Mutating a minibinder against a rosid branched-chain-amino-acid aminotransferase

The starting design was a 74-residue minibinder with two strands and two helices, set against a branched-chain-amino-acid aminotransferase from rosids (possibly just one domain of it).

Target sequence: MKCEKGEKFSHGNLIRYGTFDVSPAAGILNYRQGIFEGLKEYRTEERSILLFRPEENALRMKAGADRLCMTSPSVEQFIKAVKDTVLANKCWVPPAGRGTLYLRPLLMGTGATLGVGLSTEYTFLIYCSPVSNYHKVCYRYAFYLQHN

Starting binder: SSYIREPIEIDGQKMILVKMTPAQRRKAEARSRRLEAIAAAQGSFFLFQLLQQEADDKDFDALIKEVREEERQR

The two are predicted to dock like this:
């Protein structure tokens, strides 16, 4: 079964971590129209940042979006968003052996339209947090927002 | 794990882009179908997402173990 979507995702922007407004009618709140992913980045002893299989997360989000009849970013848009988010937060990637930078991509139906049909608007974002081996340390996150 | 490790550099920051080989992708797809079947027995797309994240964590931990061993041998 093929879902027809209205618009492709526009360019994304790096923004500060924060909150955003959501209509009470949004599909994420009413119909669980949401998909999350998770991926980890690791700093090596040579100080390179290892990006663990972001294409696999992109493909999986796209497949899940197709199943749920949601608009999703392209694989290329997803991977660019990951790279931009990690680069903007490179100083928050723990040293080798001390933890990882965890990224949480999130795709949500955010259109203000009640009904069993497709959402009129979708939001894609990534937020991130360093996670230590022994304790989570909460730092300010970079917030990457992408919408159609 | 014999992932493809593609070095890249963005704005002076060196990164390593880790990718699956075609063989690894086929194996991961088979695992994903099994996890999806488990989740479908309970009618839960959310459970499918959680099971996938758990599998990713195990694959990640295996790679990091390899990277740290390589570093110890330098």
């Amino acid at each position: 079964m093929k879902c027809e979507k209205g618009e492709k995702f526009s360019h994304g922007n790096l923004i500060r971590y924060g909150t955003f407004d959501v209509s009470p009618a949004a599909g994420i709140l009413n119909y669980r129209q949401g998909i999350f992913e998770g991926l980890k980045e690791y700093r090596t002893e040579e100080r390179s940042i290892l990006l663990f299989r972001p294409e696999e997360n992109a493909l999986r989000m796209k497949a899940g979006a197709d199943r749920l009849c949601m608009t999703s970013p392209s694989v290329e848009q997803f991977i660019k968003a990951v790279k931009d988010t990690v680069l903007a937060n490179k100083c928050w990637v723990p040293p080798a052996g001390r933890g990882t930078l965890y990224l949480r991509p999130l795709l949500m139906g955010t259109g203000a339209t009640l009904g069993v049909g497709l959402s009129t608007e979708y939001t894609f974002l990534i937020y991130c947090s360093p996670v230590s081996n022994y304790h989570k340390v909460c730092y300010r996150y970079a917030f990457y927002l992408q919408h159609n | 794990s014999s992932y493809i490790r593609e070095p890249i550099e963005i704005d002076g920051q060196k990164m390593i882009l880790v990718k699956m080989t075609p063989a690894q992708r086929r194996k991961a797809e088979a695992r994903s179908r099994r996890l999806e079947a488990i989740a479908a027995a309970q009618g839960s797309f959310f459970l499918f997402q959680l099971l996938q994240q758990e599998a990713d964590d195990k694959d990640f931990d295996a790679l990091i173990k390899e990277v740290r061993e390589e570093e110890r041998q330098r």

The binder's second strand paired with the target through backbone hydrogen bonds to target Ile49, Leu51 and Arg53, while side chains from both binder strands reached the target helix carrying Lys83 and Leu87. The binder's second helix ran across target Phe36, Lys40, Tyr42 and Phe52, and its first helix added salt bridges to target Glu55, Glu56 and Arg67.

All structures were computed, as was every verdict on whether binding rose, fell or held; nothing was measured. Each mutant was built on, and compared with, the best design up to that point, called the working design.

1. Ser32Ala ranked better. Neither residue at this position in the binder's first helix kept a steady hold on the target, so the contacts did not explain the gain. Alanine favors helices more than serine does, and it may have steadied the binder's own fold. Ala32 went into the working design.

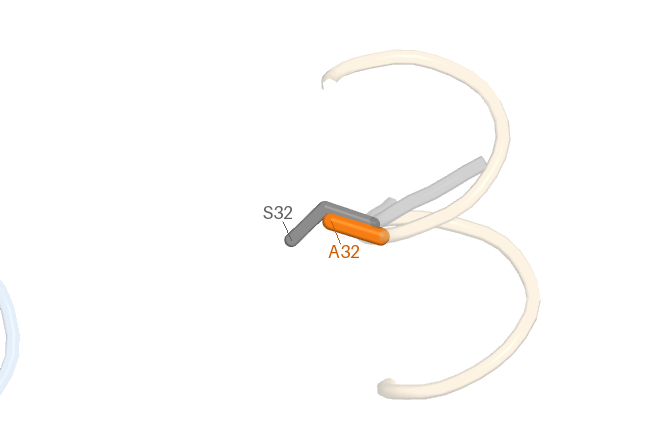
Ser32Ala, with no target residue near enough to draw; close-ups show the old side chain in gray, the new one in orange and target residues in blue. Dashes in these pictures mark polar contacts in a single prediction; the discussion ignores those that don't recur across predictions.

2. Tyr3Glu was predicted to bind far worse. From a loop near the binder's N-terminus, the tyrosine had rested against target Phe52 and Arg53 and hydrogen bonded to the arginine. Glutamate might seem a natural partner for arginine, but the mutant could not be placed on the target with confidence, so its contacts were unknown. Losing the aromatic ring probably mattered, as may the added charge. Tyr3 stayed.

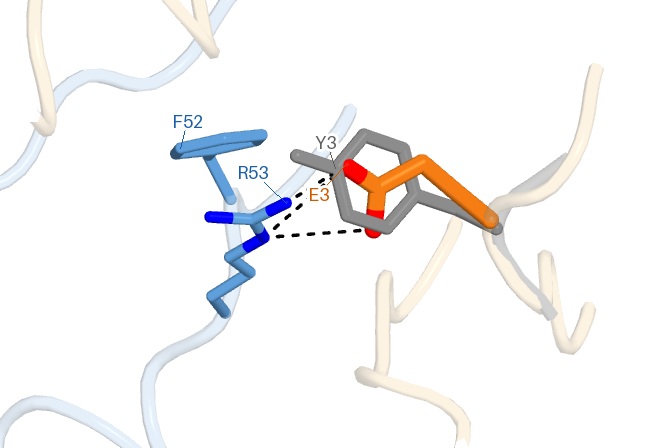
Tyr3Glu beside target Phe52 and Arg53.

3. Met20Asp with Phe45Leu gave a large predicted loss. Met20, in the loop after the binder's second strand, had lain against target Arg53 and Glu56. Aspartate formed a salt bridge with the arginine but put a negative charge next to the glutamate. In the second helix, Phe45 had nestled against target Ile35 and Leu68, whereas leucine only grazed Gly34 and Leu68. Binder Tyr3 also lost its hold on target Arg53, and binder Gln53 its contact with target Phe36. Repulsion and poorer packing were both plausible causes, and the pair could not separate them. Neither mutation was kept.

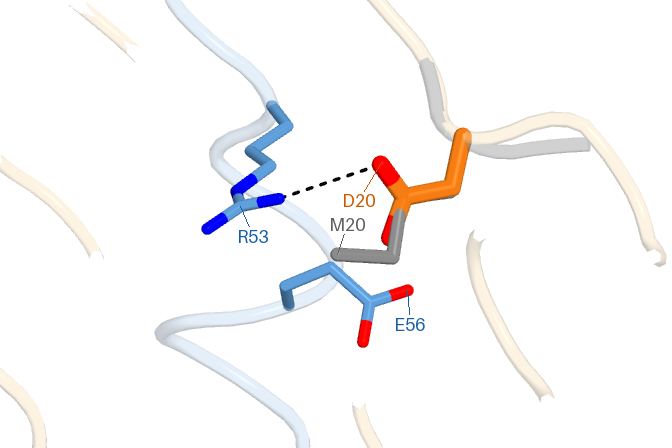
Met20Asp with target Arg53 and Glu56.

4. Phe46Leu ranked worse. In the binder's second helix, Phe46 had leaned on target Phe36, which the smaller leucine hardly reached. A contact between binder Ile10 and target Leu87 reappeared, but the likelier influence was the loss of packing between two aromatic side chains. The working design kept Phe46.

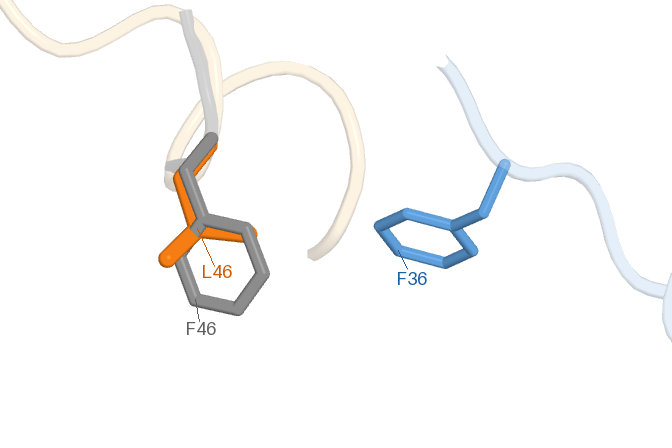
Phe46Leu next to target Phe36.

5. Leu63Phe was predicted to strengthen binding. Further along the same helix, leucine had touched target Leu50 and Phe52, while phenylalanine settled against Phe52 alone. Binder Val67 picked up target Leu50, and binder Ile10 met target Leu87, although binder Met15 and Val18 lost touch with target Ile49 and Leu50, respectively. The larger ring may have suited Phe52 and let the helix sit better on this hydrophobic patch. Phe63 joined Ala32 in the working design.

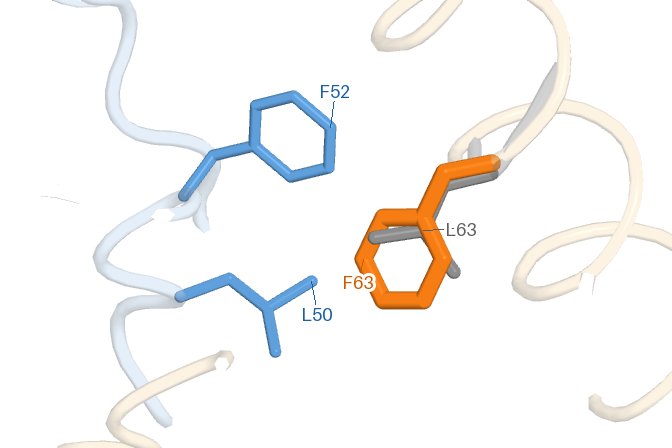
Leu63Phe with target Leu50 and Phe52.

6. Glu71Ser left predicted affinity about the same. Near the end of the binder's second helix, the glutamate had hydrogen bonded to the backbone of target Glu45 while sitting close to that residue's negative charge. Serine stayed in contact but had neither the bond nor the repulsion, so the two effects may have cancelled. Elsewhere, binder Ile8 closed in on target Lys83. The mutation was not carried forward.

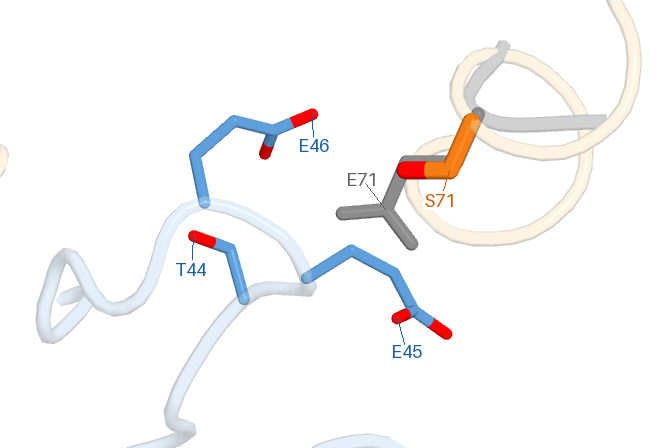
Glu71Ser near target Thr44, Glu45 and Glu46.

7. Ile8Val ranked about level with the working design. This residue in the binder's first strand had only brushed target Lys83, and the shorter valine made no lasting contact. Binder Ile10 also slipped away from Lys83. Packing against that lysine apparently counted for little, and Ile8 remained.

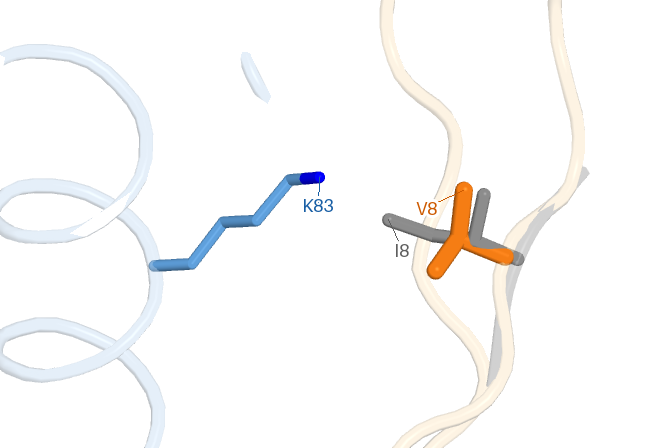
Ile8Val alongside target Lys83.

8. Ile10Val with Lys14Pro brought no clear predicted gain or loss. Valine, in the binder's first strand, still lay against target Lys83 and Leu87. In the second strand, proline preserved the lysine's contact with target Ser48 and its backbone hydrogen bond to target Ile49. Proline has no amide hydrogen, so that bond presumably used its carbonyl. Binder Ile8 and Met15 gained some packing, while binder Gln13 lost target Lys90. Neither mutation was adopted.

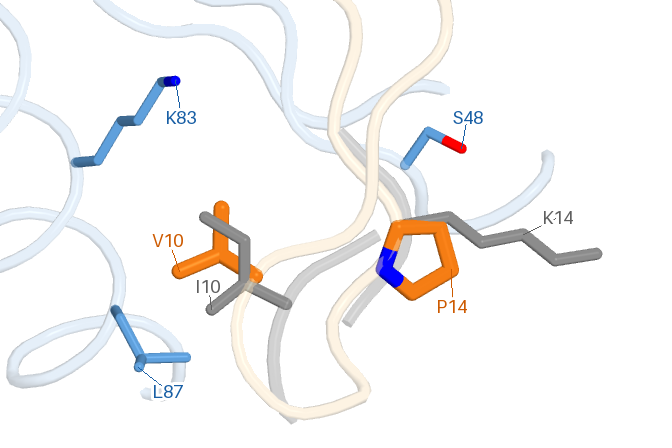
Ile10Val and Lys14Pro with target Ser48, Lys83 and Leu87.

9. Gln42Ala with Arg68Gln had higher predicted affinity. Position 42, in the binder's first helix, made no steady target contact with either side chain. Arg68, in the second helix, had hydrogen bonded to target Tyr42 in the starting design, but by now only skimmed Tyr42 and Gly97. Glutamine restored that bond. Binder Arg74 also formed a salt bridge with target Glu45, and binder Ile8 met target Lys83. The hydrogen bond was an appealing explanation, but alanine could have helped the helix, and neither mutation was tested alone. Both entered the working design.

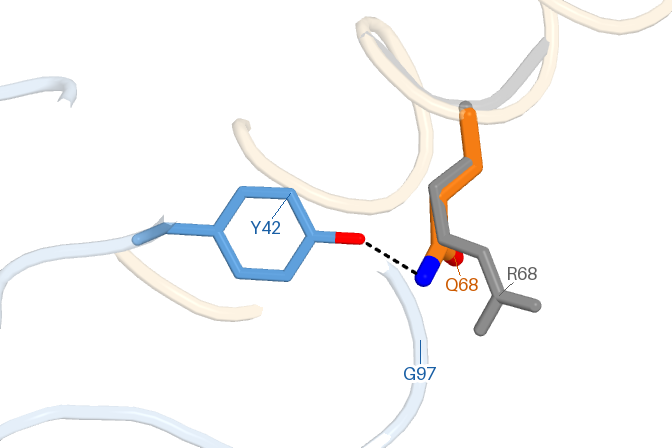
Arg68Gln with target Tyr42 and Gly97.

10. Gln13Asn with Phe60Arg was predicted to weaken binding. In the binder's second strand, the shorter asparagine gave up a hydrogen bond to the backbone of target Arg47 and contact with target Ile49, though it still touched Leu87 and now bonded to Lys90. In the second helix, Phe60 had sat among target Lys40, Phe52 and Thr100. Arginine lost Thr100 and brought a positive charge close to Lys40, whose salt bridge with binder Asp57 disappeared. Binder Asp11 and Gln53 lost packing too. Either mutation could have contributed, and both were dropped.

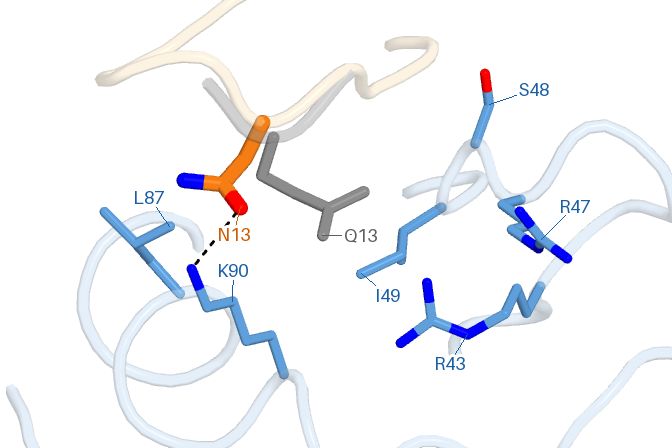
Gln13Asn among target Arg47, Ile49, Leu87 and Lys90.

11. Leu17Glu with Leu50Ser was predicted to bind about as well as the working design. Glutamate, in the binder's second strand, kept the leucine's contact with target Pro54 and added a salt bridge to target Lys83. At binder position 50, in the second helix, both side chains merely grazed target Phe36. The bridge from binder Arg74 to target Glu45 was lost, so the mutant traded one charge pair for another, perhaps to no net effect. The working design was unchanged.

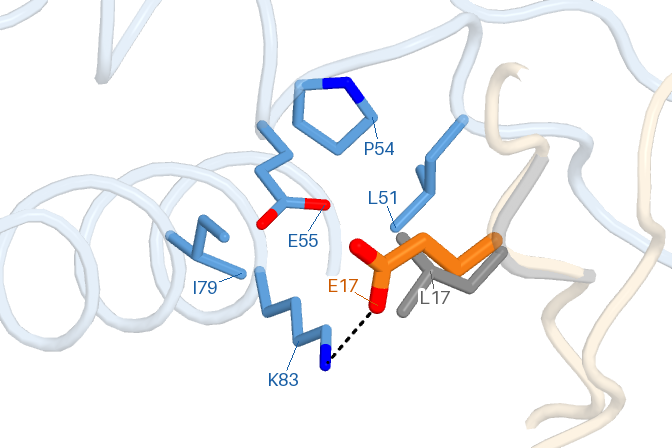
Leu17Glu near target Leu51, Pro54 and Lys83.

12. Leu17Met also ranked about the same. The flexible methionine kept target Pro54 and reached target Leu51 as well, while binder Gln53 lost contact with target Gly38. Leucine, methionine and glutamate had all touched the proline, which suggested a position tolerant of quite different side chains. Leu17 was retained.

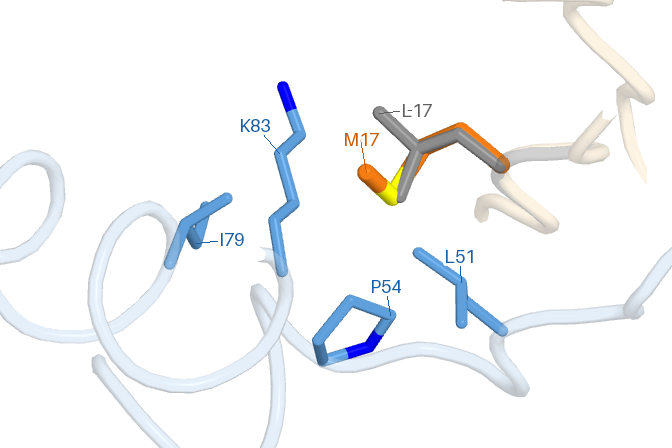
Leu17Met with target Leu51, Pro54, Ile79 and Lys83.

13. Lys14Pro with Met15Phe made little difference to predicted binding. Proline again preserved the contact with target Ser48 and the backbone bond to target Ile49. Next door in the binder's second strand, Met15 had touched target Leu51 and Leu87, and phenylalanine extended this to Ile49 and Val86. The ring fitted between the target's strand and helix without evident benefit, and the pair was set aside.

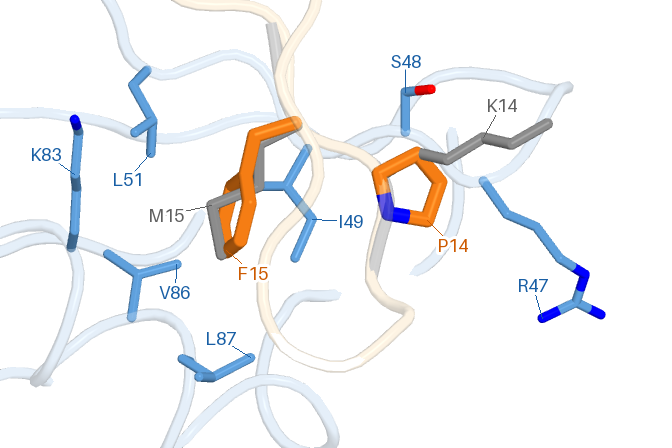
Lys14Pro and Met15Phe with target Ser48, Ile49, Leu51, Val86 and Leu87.

14. Met15Phe on its own again ranked level. Phenylalanine made the same added contacts with target Ile49 and Val86, so it was unlikely that proline had been hiding a gain in the previous mutant. Methionine apparently covered this hydrophobic site well enough, and it stayed.

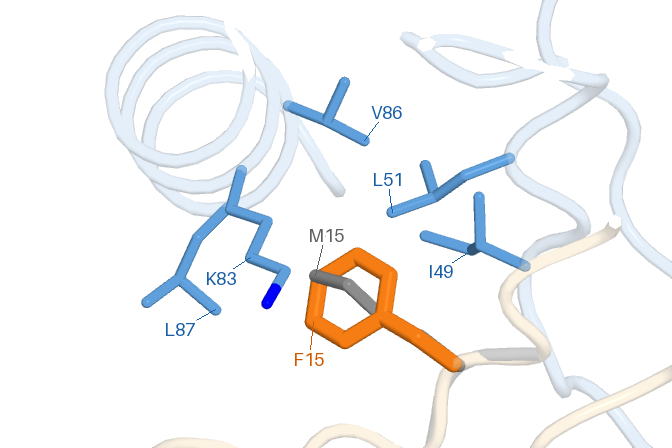
Met15Phe among target Ile49, Leu51, Val86 and Leu87.

15. Leu50Ile left predicted affinity essentially unchanged. In the binder's second helix, isoleucine sat more firmly against target Phe36 than leucine had, while the salt bridge from binder Arg74 to target Glu45 dropped out. Since serine had also been tolerated here as part of a pair, this position seemed to carry little of the interface. The mutation was not kept.

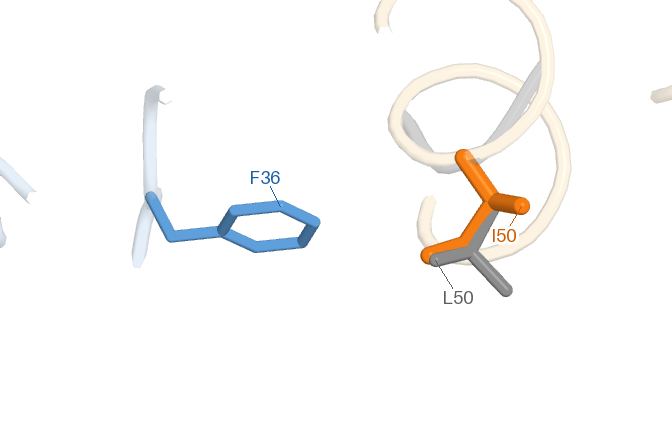
Leu50Ile beside target Phe36.

16. Gln49Glu with Gln68Asn ranked about the same. Both lay in the binder's second helix and preserved the existing interactions: glutamate still touched target Phe36 and hydrogen bonded to its backbone, and asparagine still bonded to target Tyr42. Binder Arg74 again lost its bridge to target Glu45 with no clear predicted cost. Neither mutation was taken up.

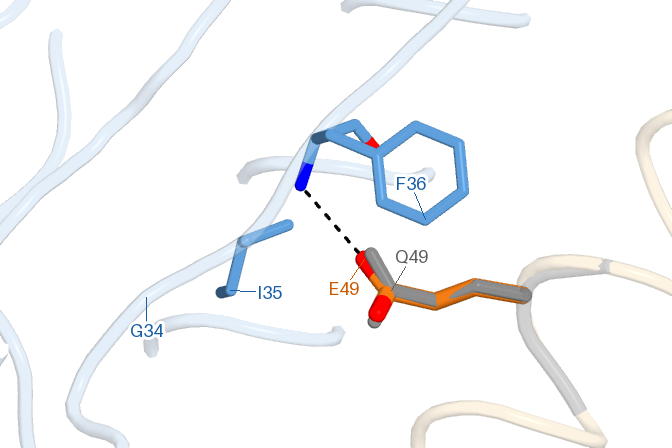
Gln49Glu with target Gly34, Ile35 and Phe36.

The best design overall was mutant 9, carrying Ser32Ala, Gln42Ala, Leu63Phe and Arg68Gln. It ranked far better than the start, and its interface was predicted with confidence.

Final binder: SSYIREPIEIDGQKMILVKMTPAQRRKAEARARRLEAIAAAAGSFFLFQLLQQEADDKDFDAFIKEVQEEERQR

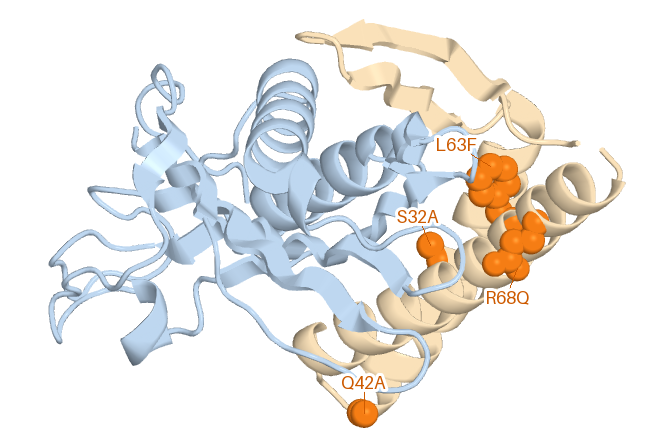
The whole final complex, with the target in pale blue, the binder in pale orange and side chains that differ from the start as orange spheres.

For this target, the predictions favored aromatic side chains against its phenylalanines: binder Tyr3 at target Phe52 and Arg53, binder Phe63 at target Phe52, and binder Phe46 at target Phe36. Binder Phe45, Phe60, Met20 and Gln13 also looked worth keeping, although each was changed only in a pair. The final model retained the strand pairing through binder residues 14, 16 and 18, along with salt bridges from binder Asp56, Asp57 and Asp59 to target Arg53, Arg60 and Lys40.

Beyond that core, the predictions favored alanine at binder position 32 and, as a pair, alanine at 42 with an amide at 68 to hydrogen bond to target Tyr42. Binder positions 8, 10, 14, 15, 17, 49, 50 and 71 tolerated the substitutions tried, and extra contacts there brought no predicted gain. The changes to avoid were replacing the interface aromatics with smaller or charged side chains and, on evidence from pairs alone, placing an acid beside target Glu56 or a base beside target Lys40.